The starting design was a 94-residue helical minibinder set against a polyketide cyclase from Aeromicrobium.

Target sequence: MIAEEYQIASPQTRAQLWANLLRLETLGEWSAVSRCLSTDTDVLAQAQSYLCVLQHRDEELDASIVVTNLDPPNELKLRTASAMAVVNERVVLEPDGRGTLVRYTAAATSSMFGPAVTVWLHDHVALVQERLTRFVQRTDTYATDES

Starting design: DLTEEQQEALEKFFRRFRREASRFLRENVNRDRGRTARGLRMTEEQLAEFQELLEKKAKEFAELQEMIPNEEQEYFFQDLVNFYLIIARRAARQ

Modelled complex:
């Protein structure tokens, strides 16, 4: 089992971030998901599974995503399974002045051993870190709260 | 901790499993470009054949686990089987 963690400061409130993180159409903007395949809902829901496509390096992988915990507006946990690895991901939103401190953690299991699984997870997390940072640091013109 | 030989045996098993599952999906089901499940369609017969493949791999894994017990790899195997079942059952829906 290998794990990585990052923190990102966001000017958005937890409520604003939470509403946007749950949308299936925005998964590709913050996660390793390129697209979700057919689904009955537009938002992530507890214990639901979604068939999606992940981007990993220069490849696309079929994957299933299960929402393992949903604690609005504080915490989202996902388990993402592909043929290569299972990644358990956690996004936590904490108050940070007028904005939010976003904590991301990821832990992987796989059929690979030693440095190969570490490199695989690092490449996955690097993509998510790039996307999630951009996603949570956008200025939202609808954000009017004062603290 | 697993020895190098035990790790190689587990890696070989999962590599073969992935190869066999991928071959089935490419050769016996709709071949959509882009490595996505969107265009996959299975008949009930193809679904049953795929489930037999998964059952065969489960028996092989059970034998391997008797020689190399490892709880983390057991959970990974279960997740991998469930992943393939999600793909297959969606492909078989009418």
């Amino acid at each position: 089992m290998i794990a990585e963690e990052y923190q990102i400061a966001s000017p958005q409130t937890r409520a604003q971030l939470w509403a946007n993180l749950l949308r299936l159409e925005t998964l590709g903007e913050w996660s390793a998901v390129s697209r979700c395949l057919s689904t009955d809902t537009d938002v992530l829901a507890q214990a639901q599974s979604y068939l999606c496509v992940l981007q990993h390096r220069d490849e696309e992988l079929d994957a299933s995503i299960v929402v393992t915990n949903l604690d609005p507006p504080n915490e989202l946990k996902l388990r993402t399974a592909s043929a290569m690895a299972v990644v358990n991901e956690r996004v936590v939103l904490e108050p940070d002045g007028r904005g939010t401190l976003v904590r991301y953690t990821a832990a992987a299991t796989s059929s690979m051993f030693g440095p190969a699984v570490t490199v695989w997870l690092h490449d996955h997390v690097a993509l998510v870190q790039e996307r999630l940072t951009r996603f949570v640091q956008r200025t939202d013109t609808y954000a009017t709260d004062e603290s | 901790d697993l020895t190098e030989e035990q790790q190689e045996a587990l890696e070989k098993f999962f590599r073969r499993f992935r190869r066999e599952a991928s071959r089935f999906l490419r050769e016996n089901v709709n071949r959509d470009r882009g490595r996505t499940a969107r265009g996959l369609r299975m008949t009930e017969e193809q679904l049953a054949e795929f489930q037999e493949l998964l059952e065969k791999k489960a028996k092989e894994f059970a034998e391997l686990q008797e020689m190399i017990p490892n709880e983390e790899q057991e959970y990974f195997f279960q997740d991998l089987v469930n992943f393939y079942l999600i793909i297959a059952r969606r492909a078989a829906r009418q």

The binder's helix 3 lay across the target's strands and neighbouring loops, presenting Phe76, Leu80, Phe83, Ile86, Ile87 and Arg90. Near the binder's N terminus, Leu2 and the helix 1 residues Gln7, Leu10 and Glu11 gathered around the target's loop residue Phe113. All structures and binding changes described here came from a computational model assessing predicted interfaces, and none was measured. Each variant carried mutations in the binder and was compared with the incumbent, the best design up to that point.

The mutation p.Ile86Thr was predicted to be very harmful. Ile86, on helix 3, had rested against the target's strand residue Ser64, and the variant could not be placed reliably. Threonine is smaller, more polar and less suited to a helix, so it may have covered this surface poorly.

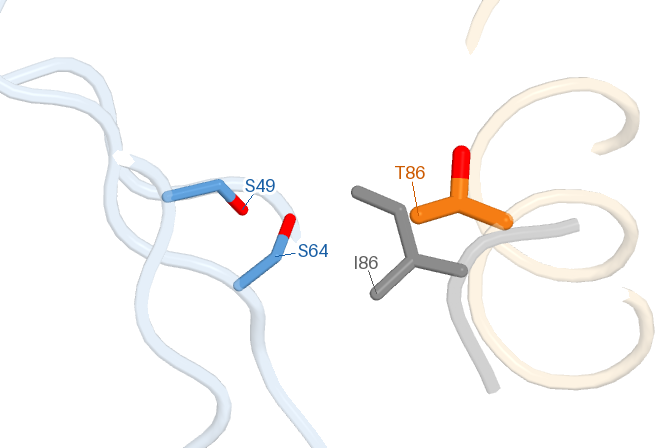
The site of p.Ile86Thr, with the old side chain in gray, the new one in orange and target Ser49 and Ser64 in blue. These views use one predicted model apiece and draw its polar contacts as dashes; the description keeps to bonds found in a majority of the models.

With p.Phe76Tyr, computed binding went down sharply. The helix 3 phenylalanine had nestled among target Met84, Ala85, Val86, Ser110 and Ser111, whereas the tyrosine gave no trustworthy pose. Its added hydroxyl probably needed room and a hydrogen-bond partner that this site did not readily supply.

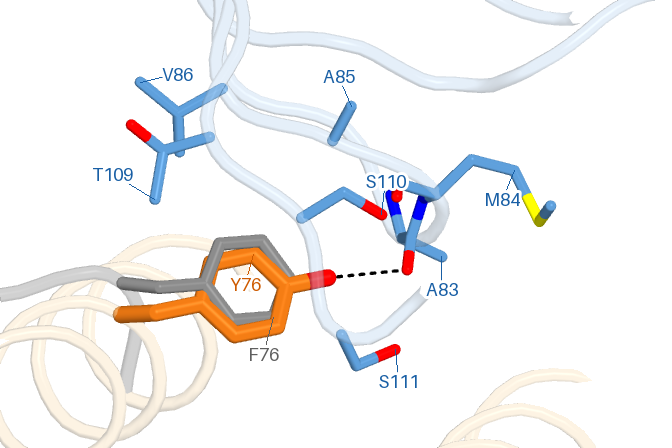
The p.Phe76Tyr site, with target Ala83 to Val86 and Thr109 to Ser111.

Pairing p.Gly34Lys with p.Phe83Asn had a strongly negative predicted effect. The binder's Gly34 was a loop residue with no lasting target contact, while its Phe83 spanned target Asp62, Ala63, Ala81, Ser82 and Ala83. No dependable pose emerged. Losing that broad ring was the likelier cause, though replacing glycine could also have strained the loop.

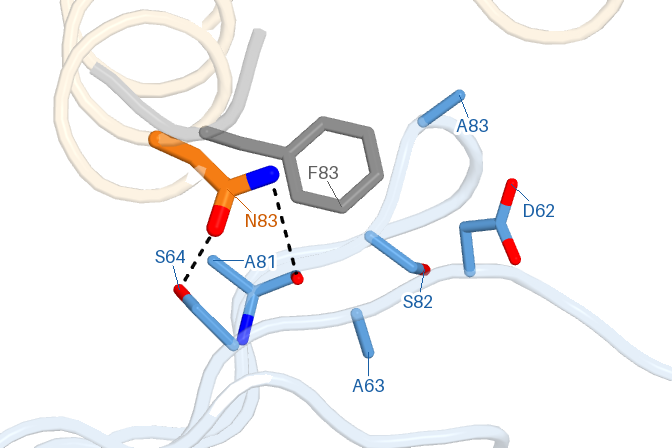
The p.Phe83Asn site, with target Asp62 to Ser64 and Ala81 to Ala83.

A variant with p.Phe14Tyr and p.Arg18Tyr, both in helix 1, badly underperformed in silico. Phe14 had leaned on target Ser111, and Arg18 had hydrogen-bonded to that serine while lying along target Ala83 and Met84. A rigid tyrosine might not reproduce arginine's flexible reach, but the pose was uncertain and neither mutation could be singled out.

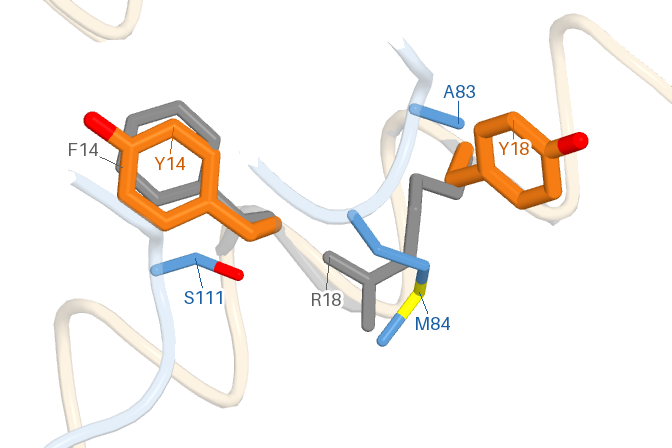
The mutations p.Arg18Tyr and p.Phe14Tyr beside target Ala83, Met84 and Ser111, with the variant laid onto the earlier design's pose.

Combining p.Ala37Arg and p.Leu80Lys sent computed binding far down. The binder's loop residue Ala37 had only grazed target Leu37, and its Leu80 had covered target Ala83. The model found no convincing placement. A charge against the alanine's methyl group was a plausible cost, as was crowding from the arginine.

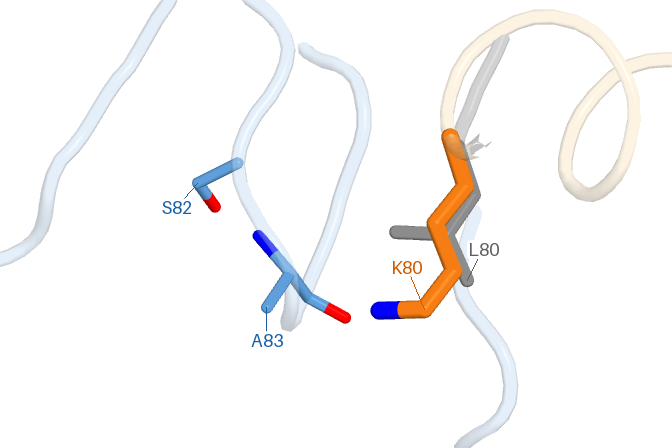
The p.Leu80Lys site near target Ser82 and Ala83, with the variant superimposed on the earlier design's pose.

For p.Gln73Glu, the predicted effect was strongly negative. This helix 3 glutamine had hydrogen-bonded to the backbone of target Ser110 and touched target Phe113, and the variant had no reliable pose. Glutamate has nearly the same shape, which suggested that negative charge was unwelcome beside backbone oxygens and an aromatic ring.

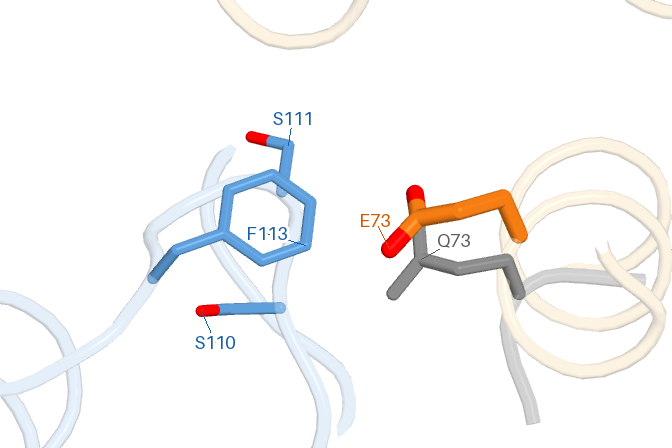
The p.Gln73Glu site, with target Ser110, Ser111 and Phe113.

Together, p.Ala21Ile and p.Phe83Tyr were predicted to be very harmful. Ala21, in the binder's helix 1, had made no steady target contact, and the variant's docking was unresolved. A hydroxyl on residue 83 may have fitted poorly against the target's Asp62 and Ala81 strands, or the bulkier isoleucine may have disturbed the binder's own packing.

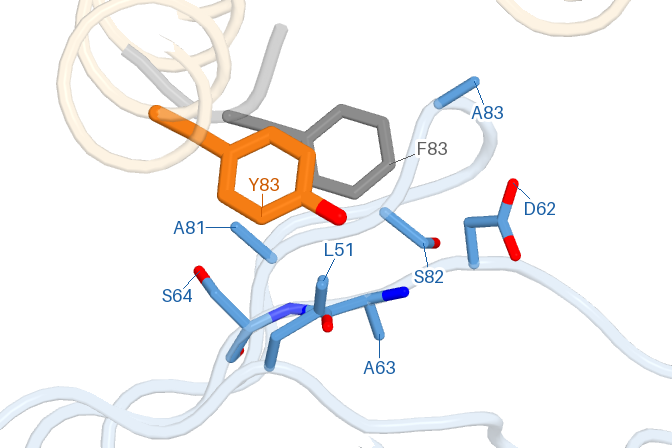
The p.Phe83Tyr site, with target Leu51, Asp62 to Ser64 and Ala81 to Ala83.

The mutation p.Gln73Leu was predicted to be harmless, with no clear gain, and was not kept. Leucine stayed against target Phe113 but gave up the hydrogen bond to Ser110, while binder Asp79 gained a salt bridge to target Arg79. The hydrogen bond thus seemed dispensable, which pointed to charge as glutamate's problem.

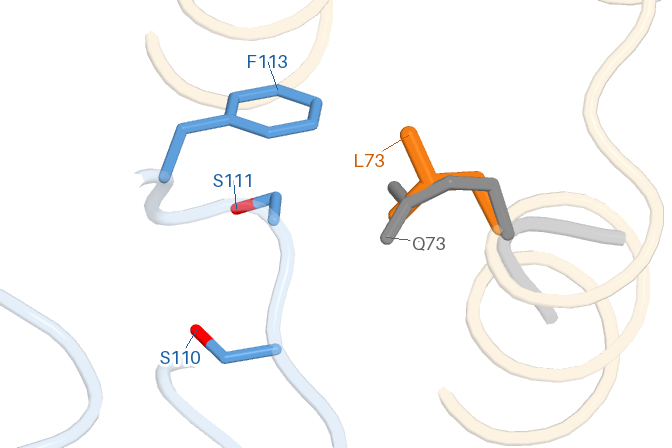
The p.Gln73Leu site, with target Ser110, Ser111 and Phe113.

After p.Arg35Asn, computed binding held about level, and the incumbent stayed. Neither side chain at this binder loop position touched the target consistently. Elsewhere, binder Ile87 lost contact with target Leu51 at no evident cost.

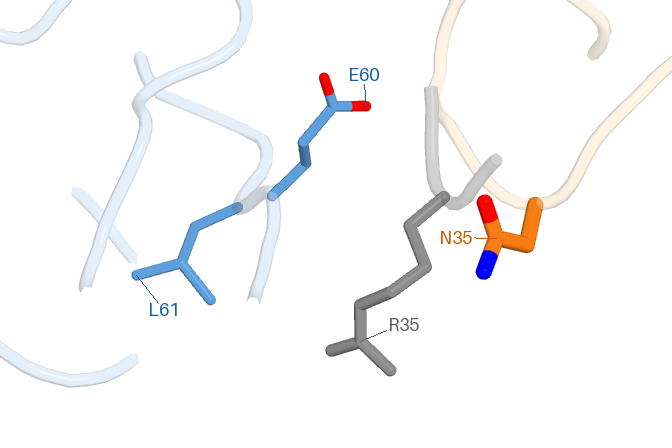
The p.Arg35Asn site, with target Glu60 and Leu61.

The variant carrying p.Leu2Phe and p.Leu80Phe underperformed in silico by a wide margin. The two leucines had met target Phe113 and Ala83, respectively, and their replacement left the pose in doubt. Both positions remained hydrophobic, so excess bulk or the wrong shape at either was a reasonable inference.

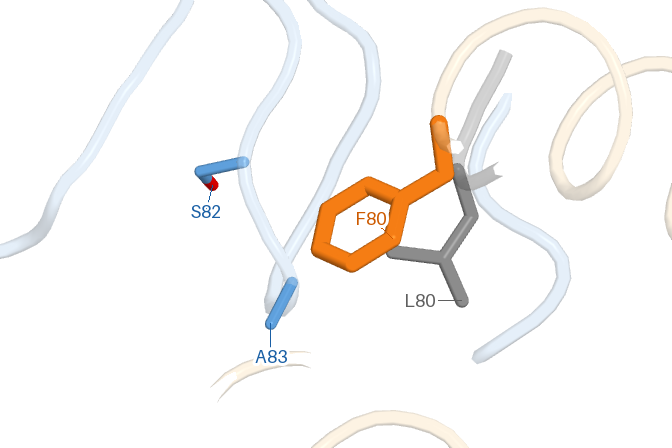
The p.Leu80Phe site, with target Ser82 and Ala83.

Computed binding went down steeply with p.Arg38Met and p.Phe83Gln. The binder's loop residue Arg38 had merely brushed target Leu37, unlike the broadly engaged Phe83, and no credible complex resulted. Every replacement of Phe83 had added polarity and fared badly, although each came with a second mutation.

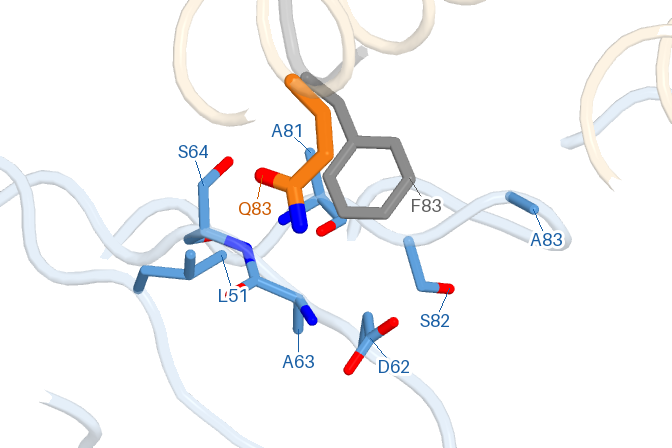
The p.Phe83Gln site with target Leu51, Asp62 to Ser64 and Ala81 to Ala83, the variant overlaid on the earlier design's pose.

The combination of p.Arg38Ser and p.Ile86Met outperformed the incumbent in silico and replaced it. Binder Ser38, like the arginine, made only glancing contact with target Leu37. Met86 kept the isoleucine's contact with target Ser64 and extended to Ser49, Tyr50 and Leu51. A long, flexible, nonpolar chain apparently suited this stretch of sheet, consistent with the poor showing of threonine, but the two mutations were never separated.

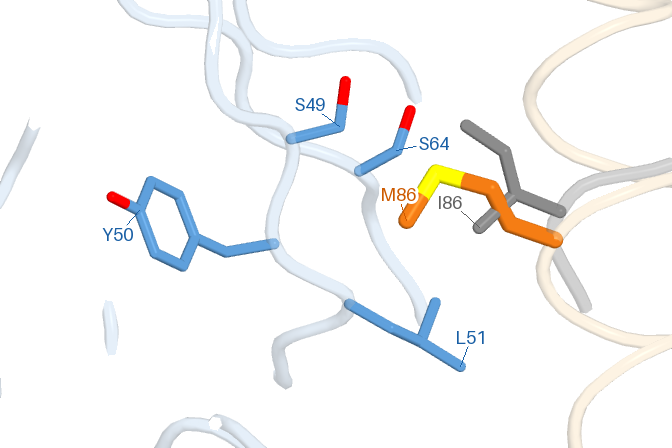
The p.Ile86Met site, with target Ser49, Tyr50, Leu51 and Ser64.

On this new incumbent, p.Phe76Tyr was predicted to be harmful, though less severely than before. The tyrosine retained contacts with target Ala85, Val86, Ser110 and Ser111 and added Thr109, while binder Arg18 lost its contact with target Met84. The hydroxyl found no hydrogen bond to the target, so touching more surface probably did not repay the cost of accommodating it.

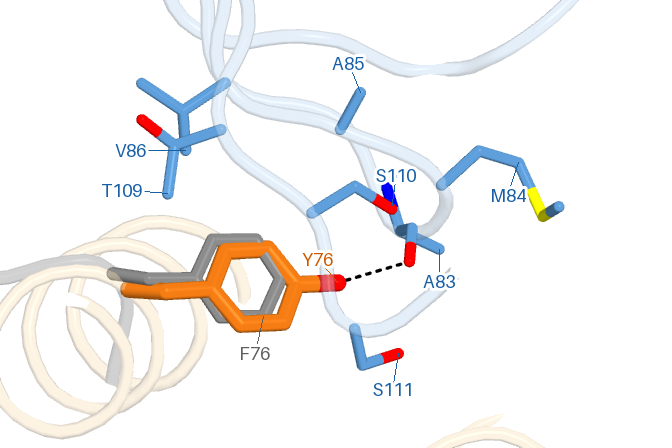
The p.Phe76Tyr site in the updated design, with target Ala83 to Val86 and Thr109 to Ser111.

With p.Arg18Ser and p.Asp79Gln, the predicted effect was strongly negative, and the binder shifted to a different pose. Ser18 touched target Ala83 and hydrogen-bonded to its backbone, but lacked the arginine's contacts with Met84 and Ser111. On helix 3, Asp79 had formed a salt bridge with target Arg79 and lain against Val86, whereas Gln79 only skimmed target Thr109. Either loss could have let the binder slip.

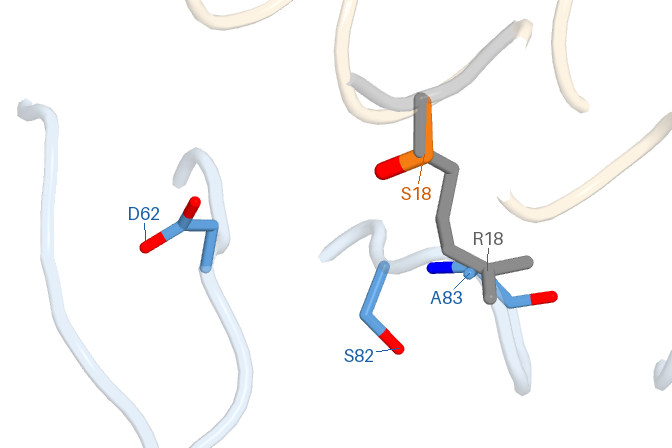
The p.Arg18Ser site with target Asp62, Ser82 and Ala83, the old binder laid onto the new pose.

The p.Phe14Trp variant underperformed in silico. Phenylalanine had sat firmly on target Ser111, but tryptophan scarcely met it, and binder Gln73 lost its hydrogen bond to the target's Ser110 backbone. The larger ring may have unsettled the fit against this loop.

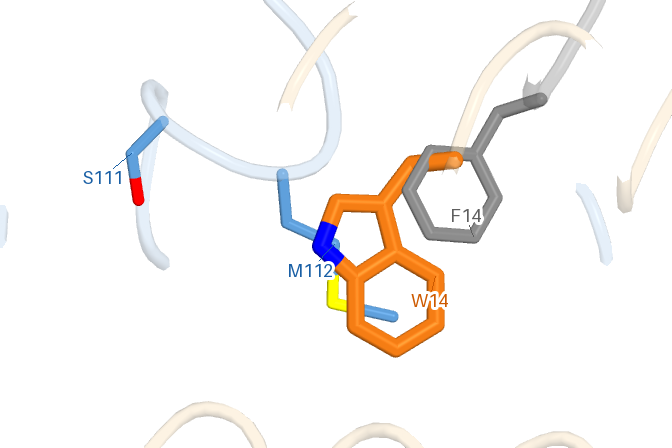
The p.Phe14Trp site, with target Ser111 and Met112.

Computed binding went up with p.Arg90Tyr, which was carried forward. In the incumbent, Arg90 had lain against target Leu37 and Leu51 near the end of helix 3. Tyrosine kept both contacts and added target Ser38. An aromatic ring probably complemented the leucines better than a charged, mobile side chain did.

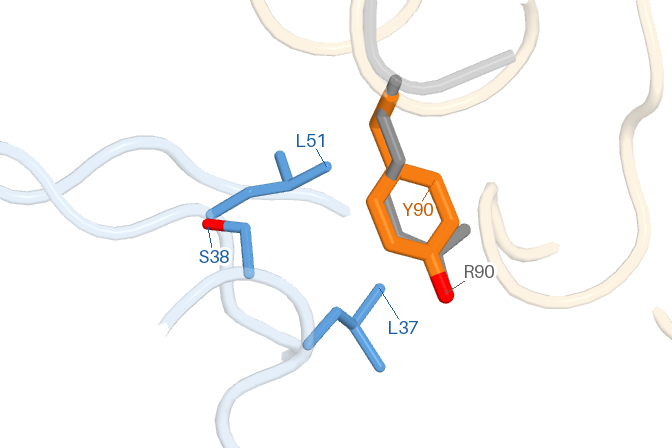
The p.Arg90Tyr site, with target Leu37, Ser38 and Leu51.

The best design overall carried p.Arg38Ser, p.Ile86Met and p.Arg90Tyr. It far outperformed the starting design in silico, and its interface was predicted with confidence.

Final design: DLTEEQQEALEKFFRRFRREASRFLRENVNRDRGRTASGLRMTEEQLAEFQELLEKKAKEFAELQEMIPNEEQEYFFQDLVNFYLMIARYAARQ

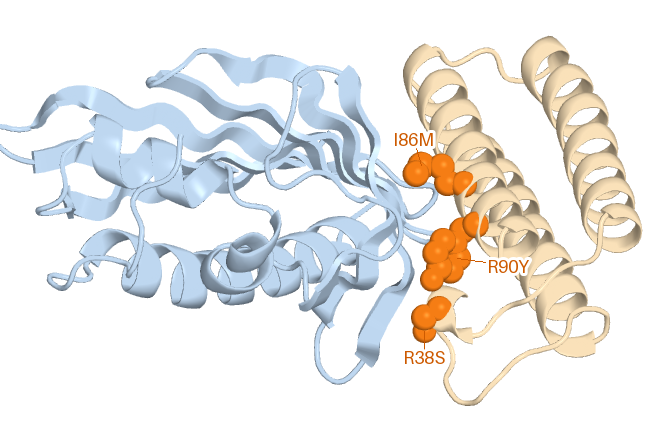
The final complex, with the target in pale blue, the binder in pale orange and side chains that differ from the start as orange spheres.

The predictions favored a largely nonpolar face on binder helix 3. Position 76 preferred phenylalanine to tyrosine in both backgrounds. Phe83 and Leu80, over the target's Ala81 to Ala83 stretch, looked worth preserving, although that evidence came from paired mutations. Around target Leu51, the favored side chains were a long hydrophobe at binder position 86, tested alongside serine at 38, and an aromatic ring at 90.

At the target's Ser110 to Phe113 loop, the predictions favored phenylalanine at binder position 14 and an uncharged residue at 73, with the N-terminal cluster around Phe113 retained. Binder Arg18 and Asp79 supplied polar links to target Ser111 and Arg79 and were best left together, while binder position 35 tolerated a change. The changes to avoid were a hydroxyl at 76, a negative charge at 73, a short polar residue at 86 and a larger ring at 14, and probably added polarity at 83 or charge or bulk at 80.